User: The target is a DUF4375 domain-containing protein from a Clostridia bacterium. What is its binding site like, and how does this 65-residue minibinder sit on it?

Target sequence: MSFFSRIKEFFSRKRQIGEFIKAETERTAQYLAMNTEELSALSDDELFSAAISRMASLLDPFDDYERGLDSMNESQRVFSSVNWFDSEVNNGGLCQYFVNSSRVTAPLISDCLGKIGANEHKKLYDGFIKRNGIDTKDLSAFDIDELSEFEEKNKMYPFDEFDDAFYELEPLESFLKKYARDHIEDL

Starting binder sequence: MILVIIFSLQEYAREHGDDEDLREEALEVLKEIIKKDGGSDGKEDSYRDLERNIKIYLRHQKRRR

Structure prediction before any mutation:
């Protein structure tokens, strides 16, 4: 690929990302404006996207995720907590979940998984916590100052075994879509 | 709407697979959004986590299979 082709491709990619973000922002505004009847008319895939956008918007005014979650009703908190957990584990494994701000949900995520019907995920998580003696209310051992420390944390426990098992289970997205449909009036 | 943008950008980067150049570009777009949003008081942890997640994902995919 020639130098000039690389430059053109670079600018095309940057514009592409910017257009995606603009589209997502516009879509979010539309979802926030919908009432329950309008939300009910959405497909399961689009309702799932709407729920994600609406939950993120509910958290946006808060500096502290825990306070944001506390301000939510049960359905909102369950959906938000599981979706956030799922995003972390799919991106960088359970260790990423414990390192990041999302870990504030670690003490409650087992119950949330049960509430959406994800019982195999709940068993996997509970088993991992129990076998390794992890205190989900104090994950300060996973604090990092620099990204280079992540691999050290990832070796503290058999996270790879958890992650591989997690990836073999039915995607949590399926459970979240059903939960969103079943609780649409609360989301 | 900052959290929506952050999560959307992370998802965009993930959906475009193993393209390291695209993921680095996603980080540059994030930095521009932060700059235009006037520093985004109270979201520093969210930005830090997203930056970490983009970089962890790049390393995680290289390690996997």
């Amino acid at each position: 690929m020639s130098f000039f082709s690389r430059i053109k491709e670079f600018f095309s990619r940057k514009r592409q990302i910017g257009e995606f973000i603009k589209a997502e922002t516009e879509r979010t505004a539309q979802y926030l404006a919908m009432n329950t009847e309008e939300l009910s008319a959405l497909s399961d895939d689009e309702l799932f996207s709407a729920a994600i956008s609406r939950m993120a918007s509910l958290l946006d005014p808060f500096d502290d995720y825990e306070r944001g979650l506390d301000s939510m009703n049960e359905s909102q908190r369950v959906f938000s907590s599981v979706n956030w957990f799922d995003s972390e584990v799919n991106n960088g494994g359970l260790c990423q979940y414990f390192v990041n701000s999302s870990r504030v949900t670690a003490p409650l995520i087992s119950d949330c998984l049960g509430k959406i019907g994800a019982n195999e995920h709940k068993k996997l998580y509970d088993g991992f916590i129990k076998r390794n003696g992890i205190d989900t209310k104090d994950l300060s051992a996973f604090d990092i100052d620099e990204l280079s420390e992540f691999e050290e944390k990832n070796k503290m426990y058999p996270f790879d075994e958890f992650d591989d098992a997690f990836y073999e289970l039915e995607p949590l997205e399926s459970f979240l879509k059903k939960y969103a449909r079943d609780h649409i009036e609360d989301l | 709407m900052i959290l929506v943008i952050i999560f959307s950008l992370q998802e965009y980067a993930r959906e475009h697979g193993d393209d390291e150049d695209l993921r680095e570009e996603a980080l540059e777009v994030l930095k521009e959004i932060i700059k235009k949003d006037g520093g985004s008081d109270g979201k520093e942890d969210s930005y830090r986590d997203l930056e970490r997640n983009i970089k962890i994902y790049l390393r995680h995919q290289k390690r996997r299979r």

Reply: The site is mostly helical. Binder helices 1 and 2 cover a hydrophobic patch formed by target I17, F20 and I21, and the start of helix 1 meets target D60. Helix 3 runs past the target loop around D63, across a polar surface including N91, Q96 and N100, and against L147 and F150. All structures and binding effects here are computer predictions, not measurements.

Each step is compared with the reference, meaning the best design so far, initially the starting binder.

User: What does D49L/Y57L do?

Reply: It is expected to reduce affinity greatly, so the reference stands. On helix 3, binder D49 hydrogen-bonds to target S101 and touches N100, while binder Y57 rests on target N91. Leucines plausibly suit this polar surface poorly, but the variant cannot be placed reliably on the target, so its contacts are unknown.

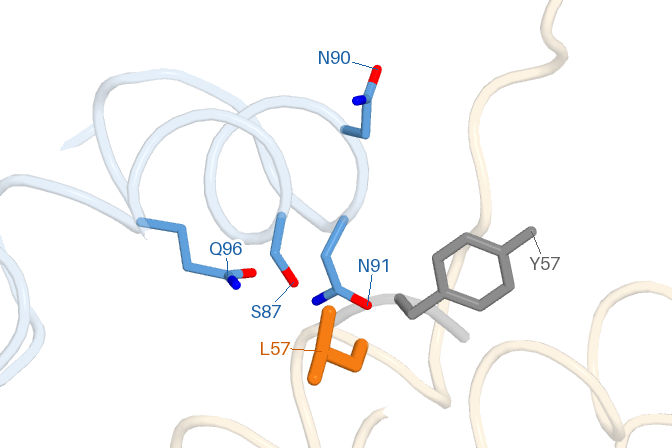
Y57L is overlaid on the earlier pose near target N90, N91 and Q96, with the old side chain gray, the new one orange and target residues blue. The close-ups each come from a single predicted structure, whose polar contacts are dashed; the discussion ignores those that don't recur across predictions.

User: How about I33M/R64Q?

Reply: Predicted affinity is about the same, and neither change is kept. On helix 2, methionine touches target I21 as isoleucine does. At the end of helix 3, glutamine retains arginine's contact with target Y167 and adds a hydrogen bond to the N90 backbone, without evident benefit to the pair.

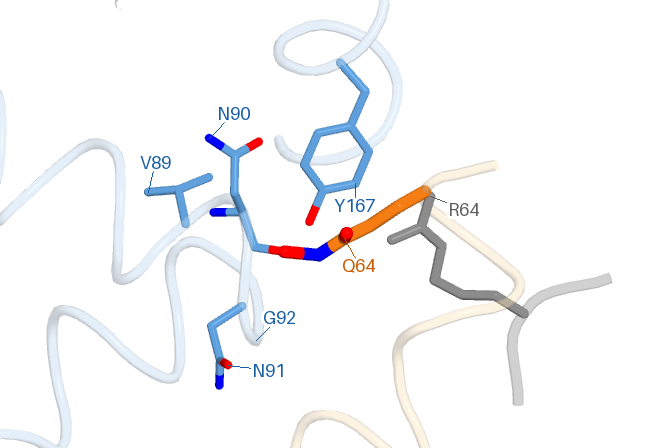
R64Q is shown near target N90 and Y167, with the old binder overlaid on the new pose.

User: And L3H/Y12N?

Reply: By the model, this variant is less likely to bind, and it is dropped. On helix 1, histidine gains a hydrogen bond to target D60 and contact with A56, but lacks leucine's contact with Y65. Binder Y12 hydrogen-bonds to target Q16 and covers I17 and F20, whereas asparagine makes no lasting contact. Lost packing at either position could be responsible.

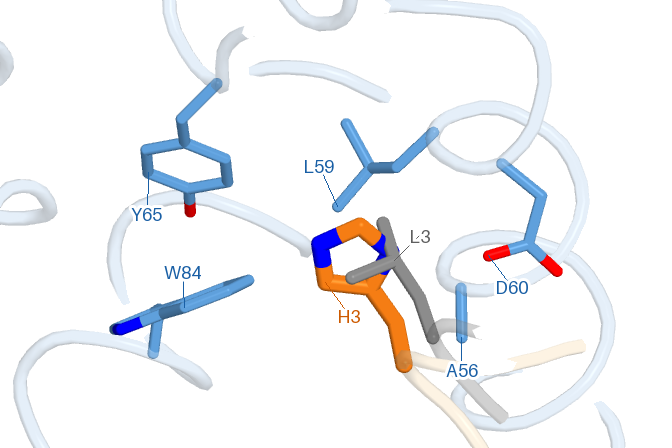
L3H is shown among target A56, L59, D60 and Y65.

User: What happens with Q10G/R14Q?

Reply: The pair is expected to enhance affinity and becomes the reference. Both original helix 1 residues only graze the target around N91. Glycine has no stable contact, but binder Q14 hydrogen-bonds to target N91, suggesting that a neutral amide fits there. Elsewhere, binder V4 and S8 gain packing while a salt bridge to target R13 disappears. Neither change can be credited alone.

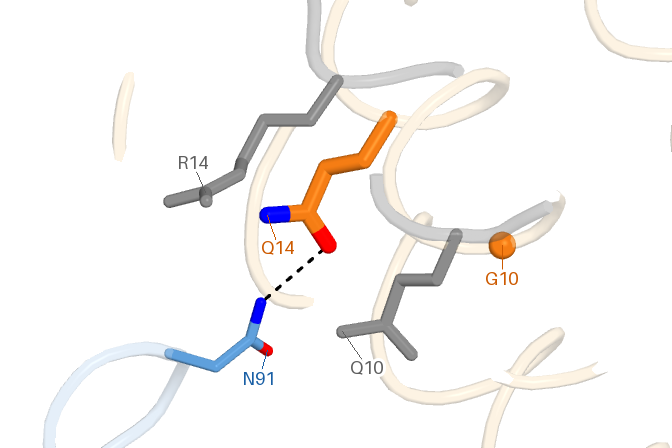
Q10G/R14Q is shown with target N91, the old binder overlaid on the new pose.

User: What about L9I/R52K?

Reply: A large reduction in affinity is expected, so both are discarded. Binder L9 lies against target I17, F20 and I21, while isoleucine reaches only I21. On helix 3, lysine touches target I144 and L147 but loses arginine's hydrogen bonds to N100 and the I144 backbone. Even similar side chains differ in branching and hydrogen-bonding reach, which may matter here.

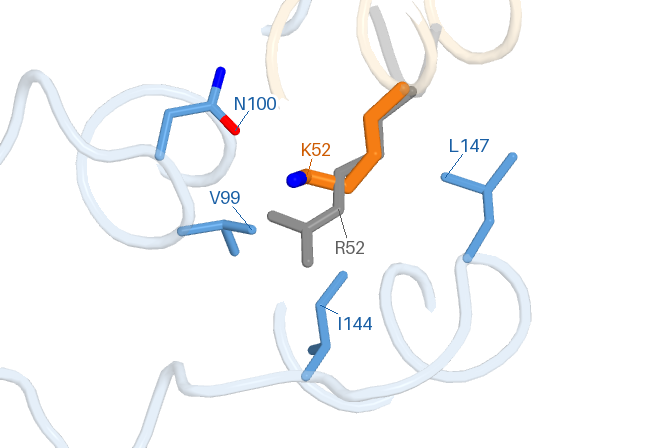
R52K is shown beside target N100, I144 and L147.

User: How does L3I/N53S fare?

Reply: It is less likely to bind, by the model, and the reference stays. Isoleucine keeps the contacts with target L59 and D60 and adds A56. On helix 3, serine preserves asparagine's hydrogen bonds to target Q96 and N100, but loses the bond to E88 and the packing against Q96. Serine may be too short, though the changes are not separated.

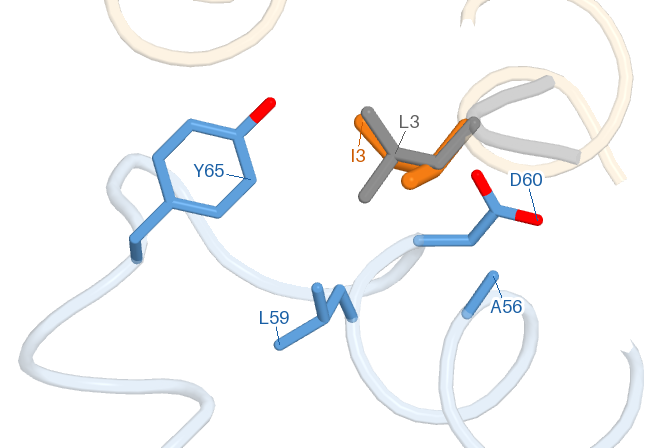
L3I is shown with target A56, L59, D60 and Y65.

User: What comes of I2V/H60R?

Reply: This step is expected to enhance affinity, and both changes carry forward. Binder position 2 bonds to target D60 through its backbone with either side chain. On helix 3, binder H60 has no persistent contact in the reference, whereas arginine lies against target G92 and hydrogen-bonds to its backbone. That longer reach is a plausible explanation, although valine may contribute.

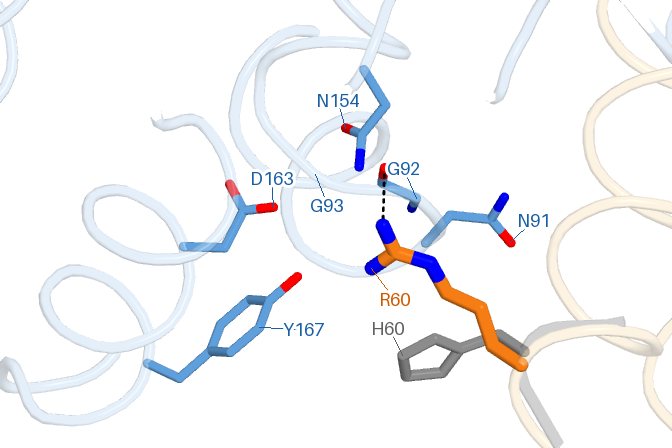
H60R is shown near target G92, D163 and Y167.

User: And V29L/I56E?

Reply: The model makes this variant far less likely to bind, so it is set aside. On helix 2, leucine keeps target I17 and adds K14. On helix 3, binder I56 nestles against target Q96, L147 and F150, while glutamate retains only F150. Placing a charge on this largely hydrophobic patch is probably costly. Binder Q14 also loses its bond to target N91.

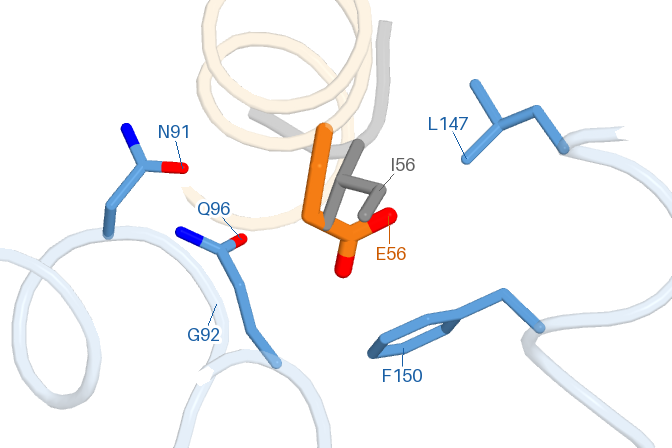
I56E is shown among target Q96, L147 and F150.

User: What does G42K/R59W do?

Reply: It leaves expected affinity essentially unchanged, and the reference stands. Binder G42, early in helix 3, makes a backbone hydrogen bond with target D63. Lysine keeps it, bonds to the D60 and F62 backbones, and lies along F62 through Y65. Binder R59 only brushes target L147, while tryptophan covers F150, E151 and N154. The added contacts do not explain the flat result.

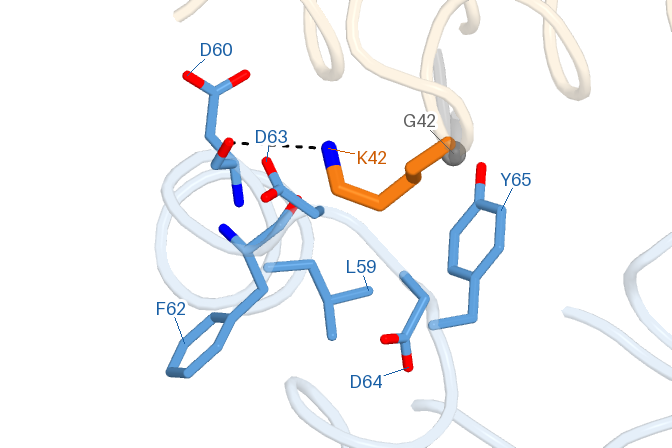
G42K is shown beside target D60, F62, D63 and Y65.

User: How about S8L/Q14R?

Reply: These changes are expected to reduce affinity sharply and are not kept. Binder S8 touches target F20 and hydrogen-bonds to E24, whereas leucine merely touches E24. Restoring arginine at binder position 14 removes the hydrogen bond to target N91, and binder Y12 loses its hold on target Q16. Helix 1 may depend on these polar contacts.

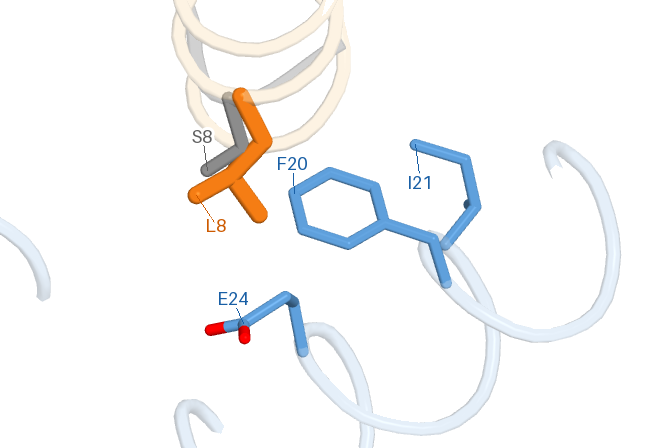
S8L is shown with target F20, I21 and E24.

User: What about A26Q/G42A?

Reply: By the model, binding is about as likely as before, so the reference is retained. On helix 2, glutamine rests on target I17, which alanine only skims. At binder position 42, alanine keeps the backbone bond to target D63 and adds contact with D64 and Y65. Both positions appear to tolerate extra bulk.

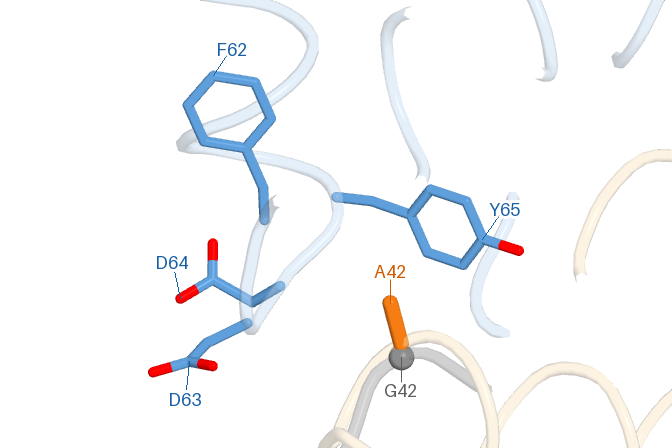
G42A is shown near target D63, D64 and Y65.

User: And D49E/R59W?

Reply: Reduced affinity is expected, and the pair is dropped. Glutamate keeps aspartate's hydrogen bonds to target S101 and adds packing there, but remains near the like-charged E88. Tryptophan again reaches target F150 and E151. Elsewhere, binder R52 switches hydrogen-bond partners and binder N53 loses its bond to target E88. These mixed shifts give no clear cause.

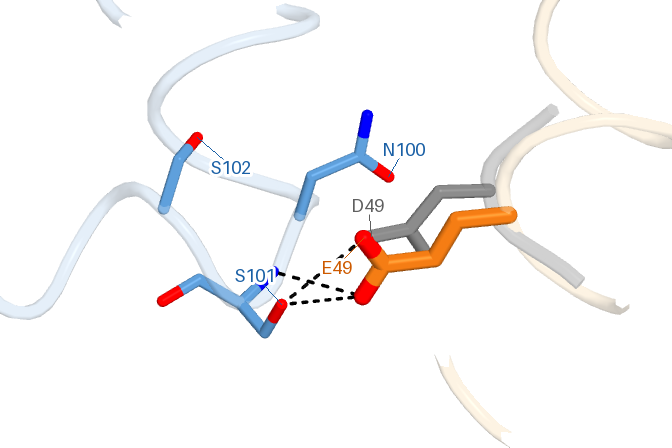
D49E is shown beside target N100, S101 and S102.

User: What happens with L9A/R52L?

Reply: Binding becomes much less likely, by the model, and the reference holds. Alanine scarcely reaches target I21, giving up leucine's coverage of I17, F20 and I21. Leucine at binder position 52 still touches target I144, but its side chain cannot hydrogen-bond to that backbone as arginine does. Either loss could matter.

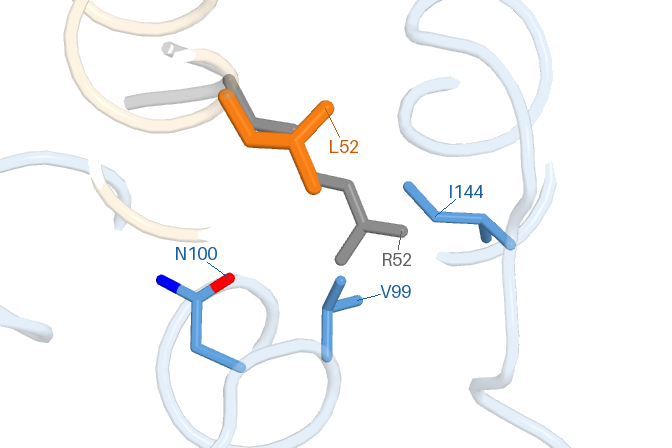
R52L is shown with target V99, N100 and I144.

User: How does L9Y/Q14Y fare?

Reply: It is expected to reduce affinity greatly, so neither change stays. Binder Y9 touches only F20 of the target's hydrophobic patch, and binder Y14 loses glutamine's bond to target N91 without finding another steady partner. The rings may be the wrong shape for both sites.

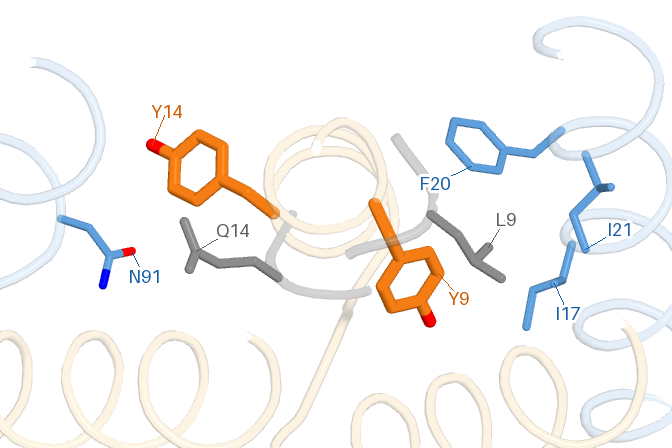
L9Y/Q14Y is shown with target I17, F20, I21 and N91.

User: What about G42K/D49E?

Reply: This variant is more likely to bind, by the model, and becomes the reference. Lysine trades glycine's backbone bond with target D63 for hydrogen bonds to the L59, D60 and F62 backbones, and lies along D63, D64 and Y65. An amino group suits such carbonyl oxygens in acidic surroundings. Glutamate keeps the bonds to target S101 and adds packing there.

Neither change improves the prediction when paired with R59W, so tryptophan may offset a benefit, or these two may work together.

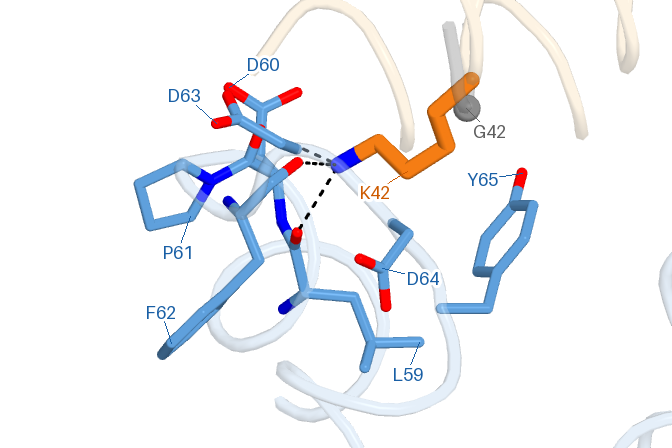
G42K is shown along target residues L59 through Y65.

User: What does F7Y/S8L do?

Reply: The pair is expected to reduce affinity and is not adopted. On helix 1, tyrosine meets target I52, where phenylalanine only grazes A56 and Y65. Leucine touches target F20 and E24 as serine does, but binder M1 and I5 lose contact with target T25 and I21, respectively. Added bulk may shift the helix, which would fit both steps containing S8L.

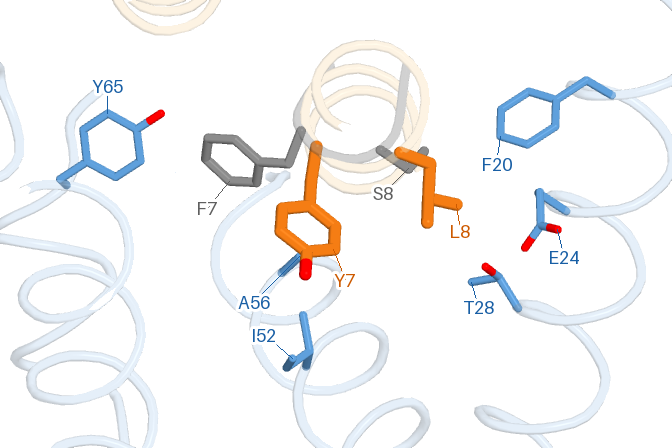
F7Y/S8L is shown with target F20, E24, I52 and A56.

User: And L9A/K42Q?

Reply: By the model, it is far less likely to bind, and the reference remains. Alanine gives up leucine's packing against target F20 and I21, leaving only a faint touch on F20. Glutamine lacks lysine's charge but still hydrogen-bonds to the target backbone and lies along D63 through Y65. Lost hydrophobic contact seems the likelier cause, though charge may also count.

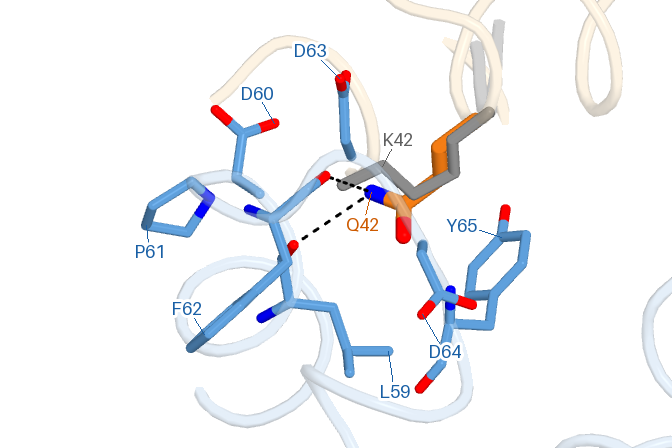
K42Q is shown beside target L59, F62, D63 and Y65.

User: Which design is best overall?

Reply: The best carries I2V/Q10G/R14Q/G42K/D49E/H60R. It is expected to have much higher affinity than the starting binder, and its interface is predicted with confidence.

Final binder sequence: MVLVIIFSLGEYAQEHGDDEDLREEALEVLKEIIKKDGGSDKKEDSYRELERNIKIYLRRQKRRR

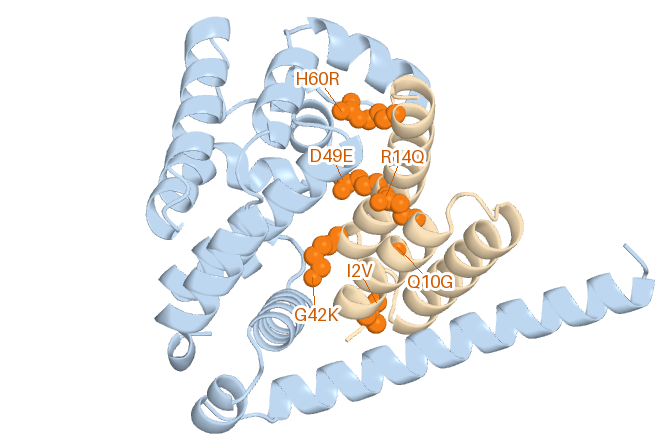
The final complex is shown with the target pale blue, the binder pale orange and side chains that differ from the start as orange spheres.

User: What does this target want from a binder?

Reply: The predictions favor well-fitted hydrophobic side chains flanked by polar ones that reach hydrogen-bond partners. Since the changes come in pairs, individual preferences are inferences.

On helix 1, they favor leucine at binder position 9 against target F20 and I21, as every step replacing it fares far worse. Around it they favor a small S8, an aromatic Y12, an amide at 14 for target N91, and L3 against target L59 and Y65. Binder L22 and V29 on helix 2 cover target I17.

On helix 3, they favor lysine at 42 for the backbone around target D60, together with glutamate at 49 for target S101. Binder R52 and N53 supply hydrogen bonds around target N100, hydrophobic I56 covers target L147 and F150, and binder R60 reaches target G92, D163 and Y167 in the final design.

The predictions argue against reshaping binder position 9, enlarging 8, shortening 12, 52 or 53, charging 56, or putting leucines on the polar surface at 49 and 57. Extra contact, such as tryptophan provides at 59, does not by itself promise higher predicted affinity.